# Reshaping an antibody against a KEOPS complex subunit

The surface covered by this antibody Fv was made of two helical stretches, a short strand and nearby loops, with basic side chains set among hydrophobic ones. It belonged to a KEOPS complex subunit from Candidatus Bathyarchaeota.

Target: MGKARFKATIRFEAKNFRVAKAIALSVTPDNLTAPKGLKVKTMAVGRMVVSTVECNKSFETFLSTINDLIVCLQATEKSLRVV

Starting design: VH: QVQLQQSGPGLVKPSGTLSLTCAVSGASITEENQLSWVRQSPGRGLEWIGGIFVDGTPYYSPSLKSRVTMSVDQPKNQFSLHLTSVTAADTAVYYCARESIRDEYWGQGTLVTVSS VL: DIQLTQSPSSLSVSVGDRVTITCRASQAIYRNLAWYQQKPGKAPKLLLYAVSIRLSGVPSRFSGSGSGTDFTLTISSLQPEDFATYYCQHEDDVYFFGGGTKVEIK

Folding the sequences together gives this model.
Amino acid sequence: MGKARFKATIRFEAKNFRVAKAIALSVTPDNLTAPKGLKVKTMAVGRMVVSTVECNKSFETFLSTINDLIVCLQATEKSLRVV
Amino acid sequence: QVQLQQSGPGLVKPSGTLSLTCAVSGASITEENQLSWVRQSPGRGLEWIGGIFVDGTPYYSPSLKSRVTMSVDQPKNQFSLHLTSVTAADTAVYYCARESIRDEYWGQGTLVTVSS
Amino acid sequence: DIQLTQSPSSLSVSVGDRVTITCRASQAIYRNLAWYQQKPGKAPKLLLYAVSIRLSGVPSRFSGSGSGTDFTLTISSLQPEDFATYYCQHEDDVYFFGGGTKVEIK
Repeated sequence: MGKARFKATIRFEAKNFRVAKAIALSVTPDNLTAPKGLKVKTMAVGRMVVSTVECNKSFETFLSTINDLIVCLQATEKSLRVV
Repeated sequence: QVQLQQSGPGLVKPSGTLSLTCAVSGASITEENQLSWVRQSPGRGLEWIGGIFVDGTPYYSPSLKSRVTMSVDQPKNQFSLHLTSVTAADTAVYYCARESIRDEYWGQGTLVTVSS
Repeated sequence: DIQLTQSPSSLSVSVGDRVTITCRASQAIYRNLAWYQQKPGKAPKLLLYAVSIRLSGVPSRFSGSGSGTDFTLTISSLQPEDFATYYCQHEDDVYFFGGGTKVEIK
């Protein structure tokens, strides 16, 4: 078995590559260190935003991480709509 | 250091095909990149021609869509532009660009003149 | 179609001056607006995207702002290397470029 006990992928299509890129960069932590056993990665692939969560901790930690990621993605998408 | 090197003829006859290739060094072309062509002329300014992804999915400017084809050769780390049925209005400096999440690199530019 | 109108078309400034360049869209747009710098004989260079996000290596004296149809690029203290033409750009399915603003060092 691999290292991840729990894995999820969240994907959605952005309007274009520039929007996908902006979302991916905005949710990619510069100084946020994920705890050991938790890995979150967000990429822009074509016009798709693709987030992957891998967790070796409890299922509760896994779900909490997914919820935090979704909240962050929603906040980022809203800020890109407001100029 | 990532560099984009353009190649292709600088003179094309009217009604011919403009063909340019962009070779990327210092980084690989991946699924996380958009590969673009832009042209610049004194009369038109900067004009985006199109972009393509490594899976072959293109997005072309509507004004050029009927005459433009782009392609990616991922093993050679190159991508190409073909513009058919050219006229004097297509005379411009043509640039390639590789866009990624954190950076954007452009080729050196190629002046293409459409003339008899 | 979205048109981007830049003003001024050119300006003469001194080193150290605060420079403001505007870009007006013909209709309200999302925050997908970018700023490019182009020096003579060189390809354009992306400075900012999503209105205010600087690319790595772009000096902090460059900043962007805007809402609705009006967007600005600000250079807080002009340096000699900032002599260039600046373009705004909006991306939807295609790129829309402004006509440019030439910044000349007085």

All structures and binding effects here were computed, not measured at the bench. Each step was compared with the parent, the best design up to that point. Antibody residues are labelled heavy or light, and all others are the target's. Numbering runs sequentially along each chain.

## Step 1: heavy N33S, light Q89D and light D93W

These swaps altered CDR-H1 and CDR-L3. The starting design had no reliable placement on the target, so its contacts were unknown. The predicted effect was negative. The variant's placement was also uncertain, leaving the result unexplained.

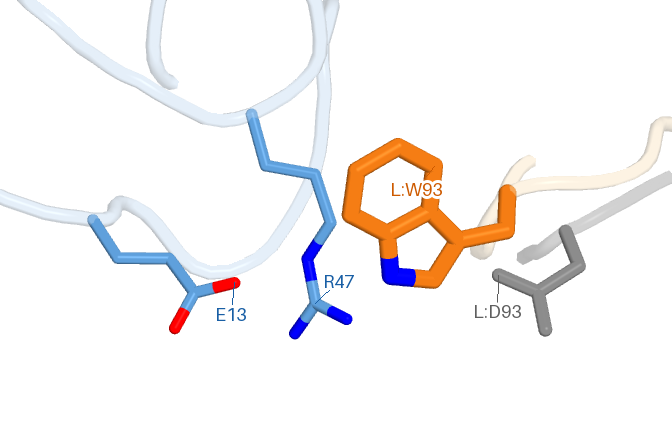
Light D93W near target E13 and R47, with the old binder laid onto the new pose (old side chain gray, new orange, target blue). Here and below, any dashes link polar atoms that lie close in one sampled model; the text counts only contacts that most of the models share.

## Step 2: light Y95K

Lysine replaced a CDR-L3 tyrosine of unknown contacts. Predicted binding was about the same, and the parent stayed. The lysine lay near target R18, an unpromising pairing of positive charges.

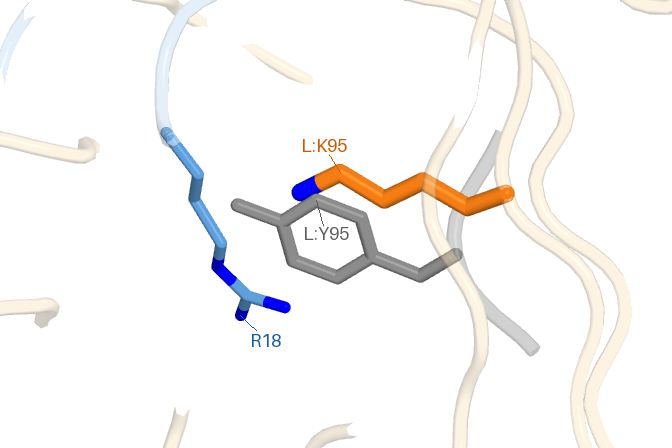
Light Y95K beside target R18.

## Step 3: light Y30F

This swap removed the hydroxyl from a CDR-L1 tyrosine whose partners were also unknown. The predicted effect was neutral, so tyrosine remained. Phenylalanine rested against target L80 and R81 without evident benefit.

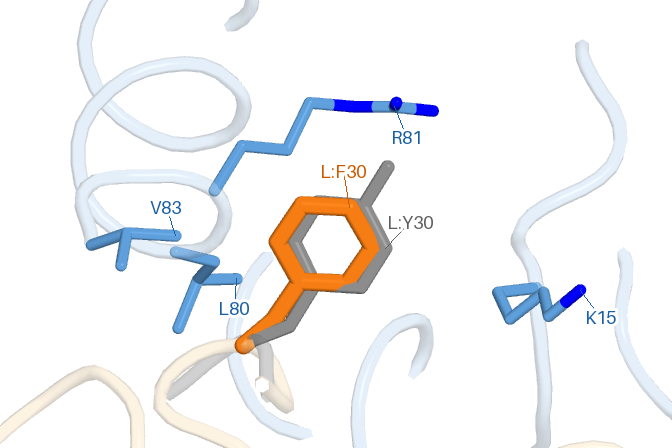
Light Y30F with target K15, L80, R81 and V83.

## Step 4: heavy F53L

A CDR-H2 phenylalanine with no established contacts became leucine. The variant was predicted to bind worse, and no dependable structure showed why.

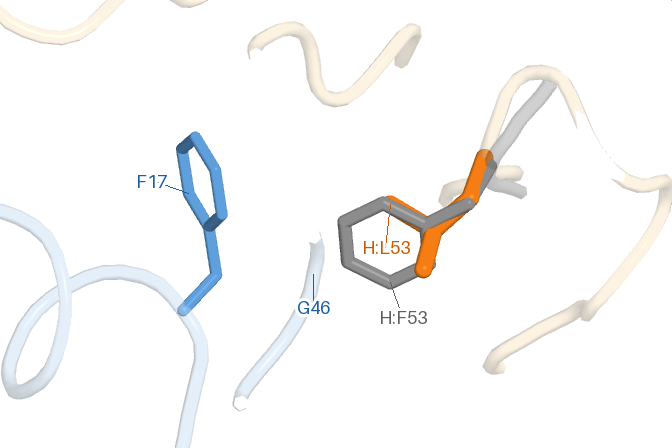
Heavy F53L near target F17 and G46.

## Step 5: heavy E32Y, heavy N33D and light R31F

The first CDR of each chain changed, again with the old contacts unknown. The trio was inferior by the score. Its placement was too uncertain to suggest a cause.

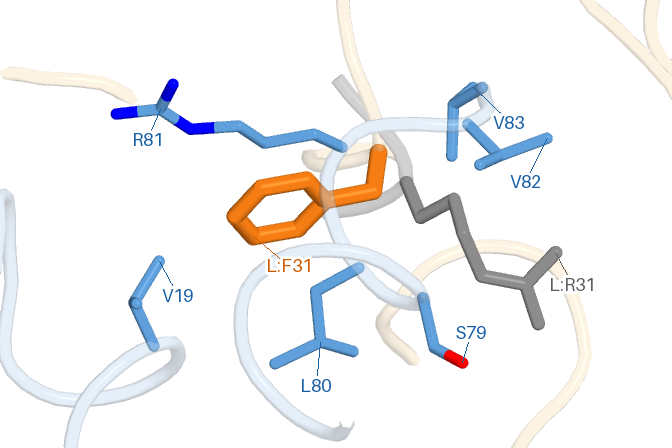
Light R31F with target V19 and S79 through V83.

## Step 6: heavy I101M

In CDR-H3, an isoleucine without known partners gave way to methionine. This swap was expected to enhance affinity and was carried forward. Methionine nestled against target A24, L25 and M43, a hydrophobic patch that its flexible, unbranched chain probably reached more easily.

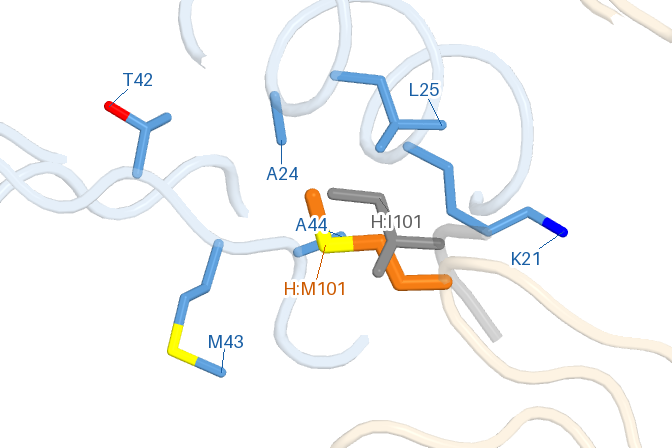
Heavy I101M among target A24, L25 and M43.

## Step 7: heavy M101E, light A28L and light E91Q

Heavy M101 occupied that patch, light A28 had no steady partner, and light E91 made a salt bridge with target R18 and a backbone hydrogen bond to N16. The predicted effect was strongly negative. No reliable pose remained, plausibly because a charge entered a greasy patch while a salt bridge was removed.

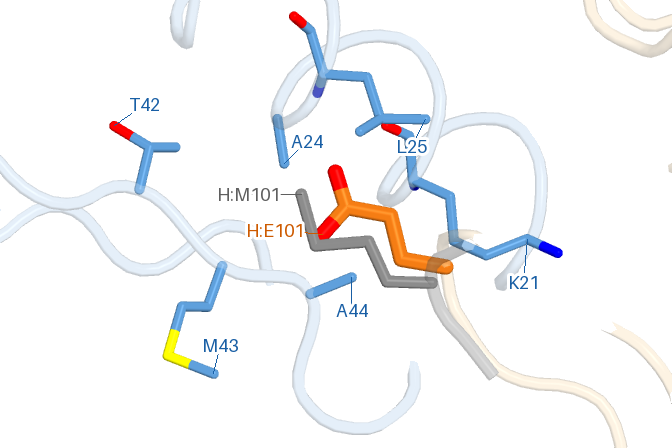
Heavy M101E near target A24, L25 and M43, with the variant laid onto the parent's pose.

## Step 8: heavy Y59W, heavy R102K and light Y49R

Heavy Y59 touched target R47, while heavy R102 met L25 and paired with D30. Light Y49, in the framework, lay against R18, K21 and A22. The variant was predicted to bind far worse and could not be placed reliably. Arginine facing two basic residues may have been repelled, though that swap was not tested alone.

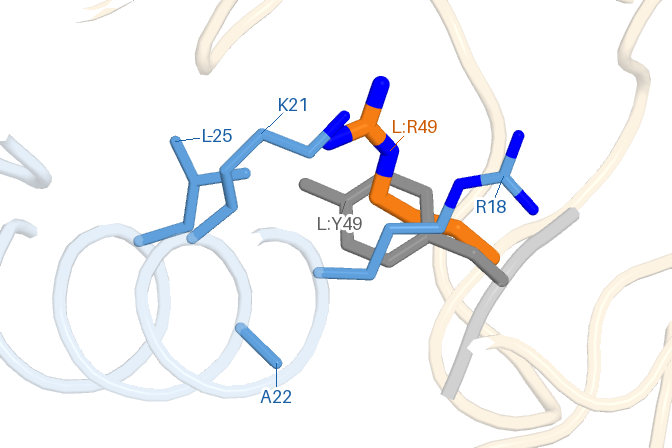
Light Y49R near target R18, K21, A22 and L25, with the variant laid onto the parent's pose.

## Step 9: heavy E31R, heavy Y59D and light Y95W

Heavy E31 contacted target V45 and shared a backbone hydrogen bond with G46, heavy Y59 leaned on R47, and light Y95 grazed R18. Together the swaps were expected to reduce affinity. The pose became uncertain, so contacts offered no explanation.

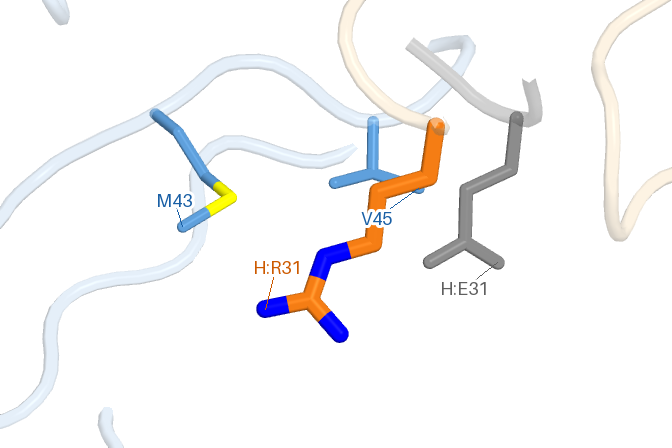
Heavy E31R beside target M43 and V45.

## Step 10: light N32V

This CDR-L1 asparagine only brushed target K15, N16 and V19. With valine, the design was predicted to bind far better and became the parent. Valine pressed against R18 and V19, and light Y30 gained contacts with K15, V19 and L80, although heavy E31 lost its bond to G46. A small nonpolar side chain probably suited V19 and helped seat the loop.

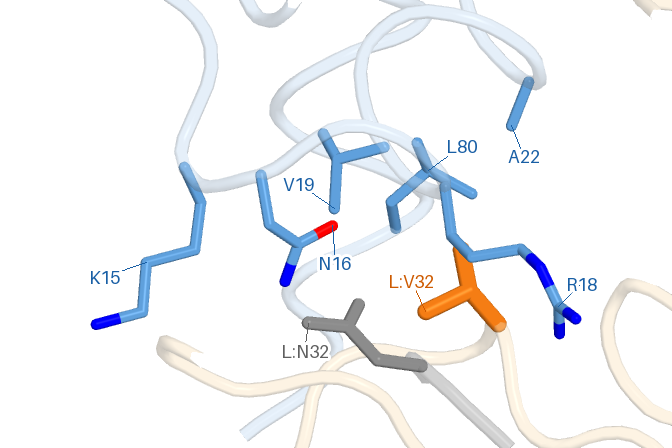
Light N32V with target K15, N16, R18 and V19.

## Step 11: heavy M101V

Valine replaced the methionine covering target A24, L25 and M43. The predicted effect was negative. Valine kept A24 and L25 and touched K21, but missed M43, while heavy E104 lost a salt bridge with R18. Shorter reach may have been costly in this parent.

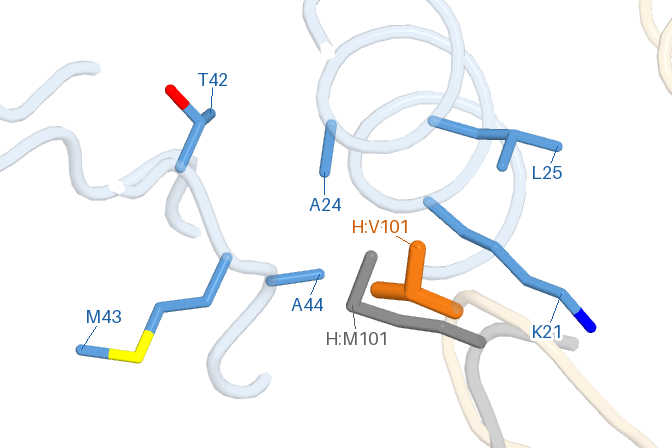
Heavy M101V near target K21, A24, L25 and M43.

## Step 12: heavy E99S, light A28V and light D92E

Heavy E99 touched target F17 and formed salt bridges with R18 and K21. Light A28 skimmed V83, and light D92 bonded with K15 and N16. The combination was inferior by the score. Light E92 preserved both bonds, light V28 found no steady partner, and heavy S99 kept only F17. Losing an acid beside two basic residues seemed the likeliest cause.

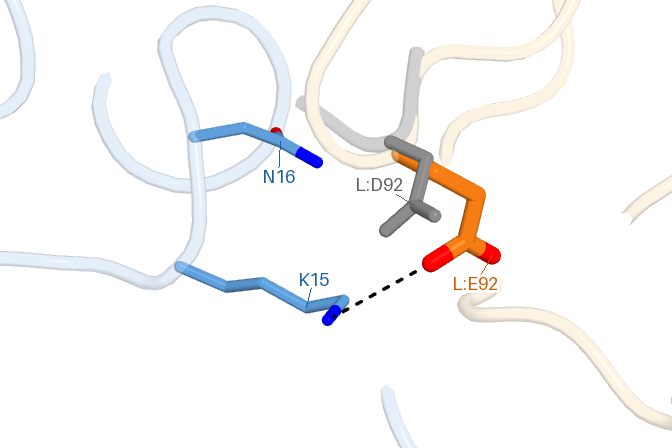
Light D92E beside target K15 and N16.

## Step 13: heavy F53Y, light D92W and light D93N

Heavy F53 rested on target F17 and G46, light D92 bonded with K15 and N16, and light D93 made a backbone hydrogen bond to R47. These swaps were expected to reduce affinity. Heavy Y53 added a hydrogen bond to the F17 backbone, but light W92 traded the K15 salt bridge for packing, and light N93 lost R47. Removing two acids near this basic surface may have outweighed the gains.

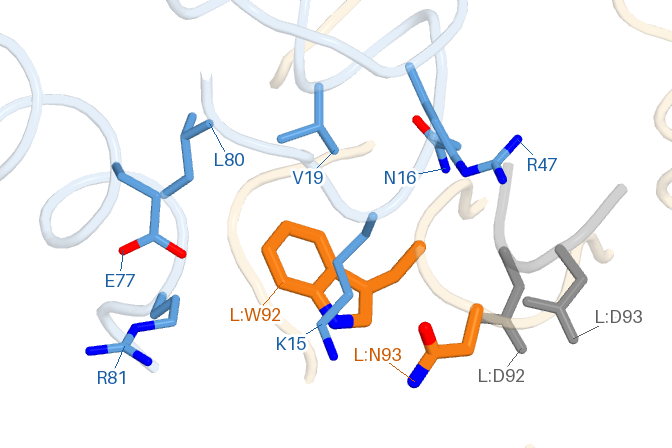
Light D92W and light D93N with target K15, N16, V19 and R47.

## Step 14: light E91G

This glutamate contacted target N16, F17 and R18 and, in this parent, formed a salt bridge with R47. Predicted affinity was essentially unchanged, and the parent was retained. Glycine merely grazed N16, but light Y49 gained contacts with R18 and K21, perhaps compensating.

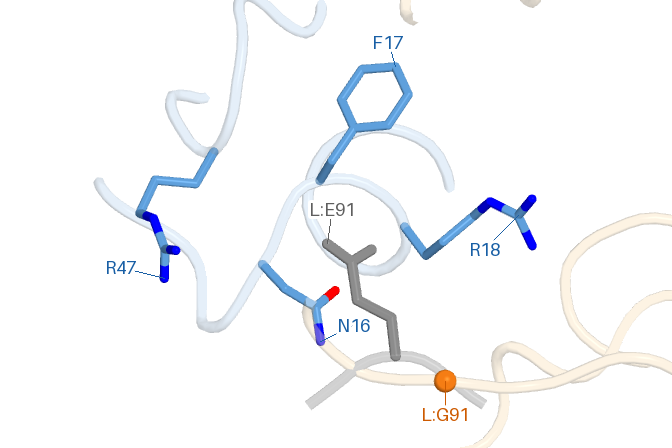
Light E91G among target N16, F17, R18 and R47.

## Step 15: heavy E32L, heavy E99Y and light V32D

Heavy E32 touched target M43, heavy E99 paired with R18 and K21, and light V32 sat against R18 and V19. The variant was far inferior by the score and had no dependable pose. Lost salt bridges and a charge beside V19 were both plausible causes.

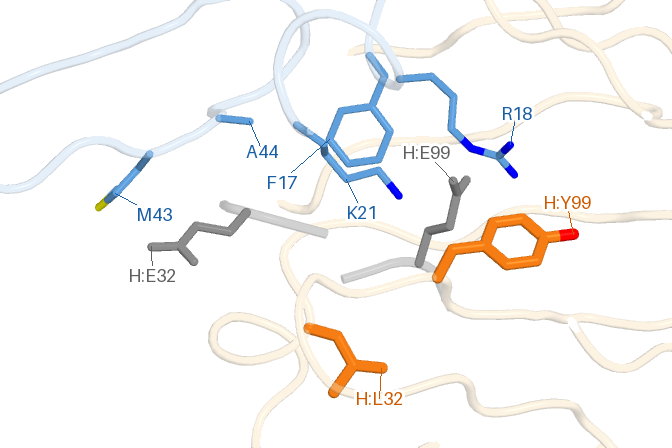
Heavy E99Y and heavy E32L near target F17, R18, K21 and M43, with the variant laid onto the parent's pose.

## Step 16: heavy M101V, light L33Y and light E91G

Heavy M101 covered target A24, L25 and M43, light L33 had no steady contact, and light E91 engaged N16 through R18 and R47. The predicted effect was positive, and all three swaps were kept. Heavy V101 met A24, L25 and A44, while light Y33 only brushed R18. The backbones of light G91 and light V32 hydrogen-bonded to R18, which lost its salt bridges to heavy E99 and heavy E104. Light I29 gained a backbone bond with V82.

Alone, heavy M101V had been unfavorable and light E91G neutral. The gain therefore seemed to depend on light L33Y or on the swaps jointly reseating the loops.

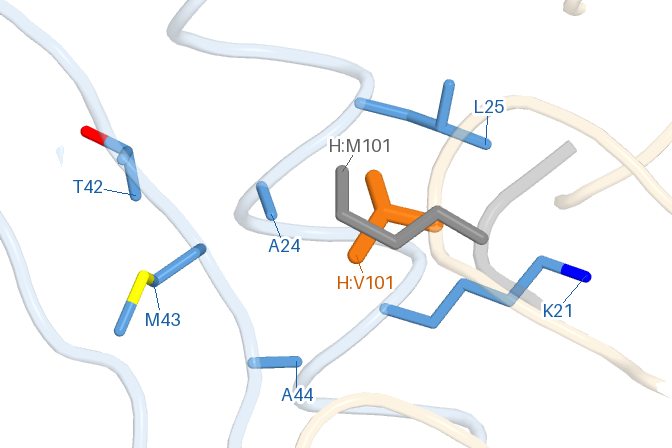
Heavy M101V with target A24, L25, M43 and A44.

## Step 17: light Y33S

Serine replaced the tyrosine that skimmed target R18. The variant was level by the score, so tyrosine stayed. Serine grazed R18 too, and light V32 lost contact with A22. The aromatic ring itself was apparently dispensable.

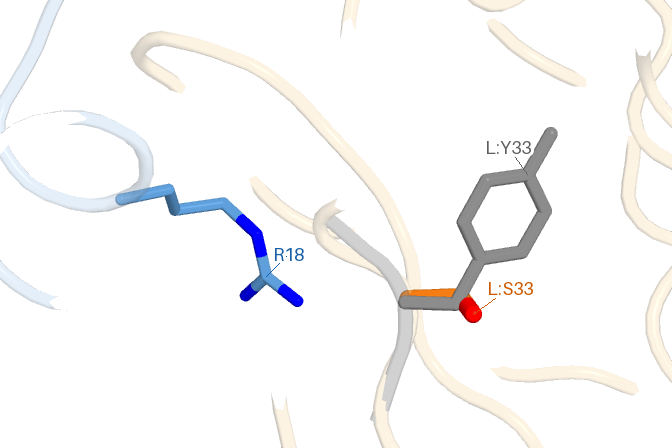
Light Y33S beside target R18.

## The resulting design

The best design came from step 16 and was predicted to bind far better than the start, with a confidently modelled interface. It carried heavy I101V, light N32V, light L33Y and light E91G.

Final design: VH: QVQLQQSGPGLVKPSGTLSLTCAVSGASITEENQLSWVRQSPGRGLEWIGGIFVDGTPYYSPSLKSRVTMSVDQPKNQFSLHLTSVTAADTAVYYCARESVRDEYWGQGTLVTVSS VL: DIQLTQSPSSLSVSVGDRVTITCRASQAIYRVYAWYQQKPGKAPKLLLYAVSIRLSGVPSRFSGSGSGTDFTLTISSLQPEDFATYYCQHGDDVYFFGGGTKVEIK

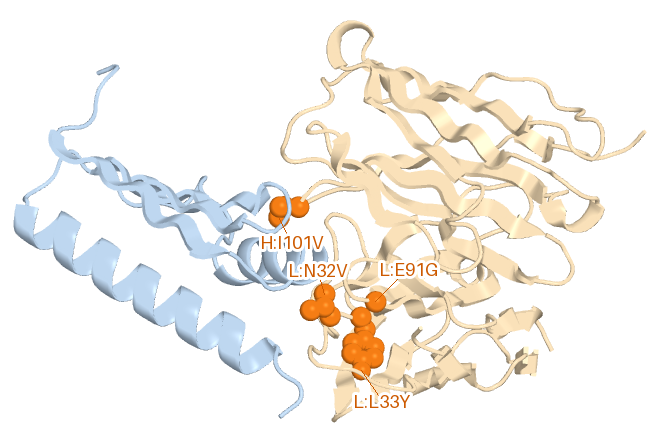
The whole final complex, with the target pale blue, the binder pale orange and side chains that differ from the start as orange spheres.

## What this target wants

The predictions favored nonpolar side chains at two places. Valine at light 32, against target R18 and V19, gave the clearest single gain. At heavy 101, facing A24 and L25, methionine won as a single swap, and valine succeeded only in combination.

Around these, the favored design placed aromatic rings: heavy F53 on target F17, light Y49 along R18, K21, A22 and L25, and light Y30 against V19 and L80. Acids met basic residues, with heavy E99 pairing with K21 and light D93 with R47. Backbone hydrogen bonds held R18 and tied CDR-L1 to L80 and V82. Light 91 tolerated glycine, and light 33 accepted tyrosine or serine.

The predictions disfavored variants that put charge at heavy 101 or light 32, placed arginine at light 49, or removed the acid at heavy 99. Those warnings all came from grouped swaps, so each remained an inference.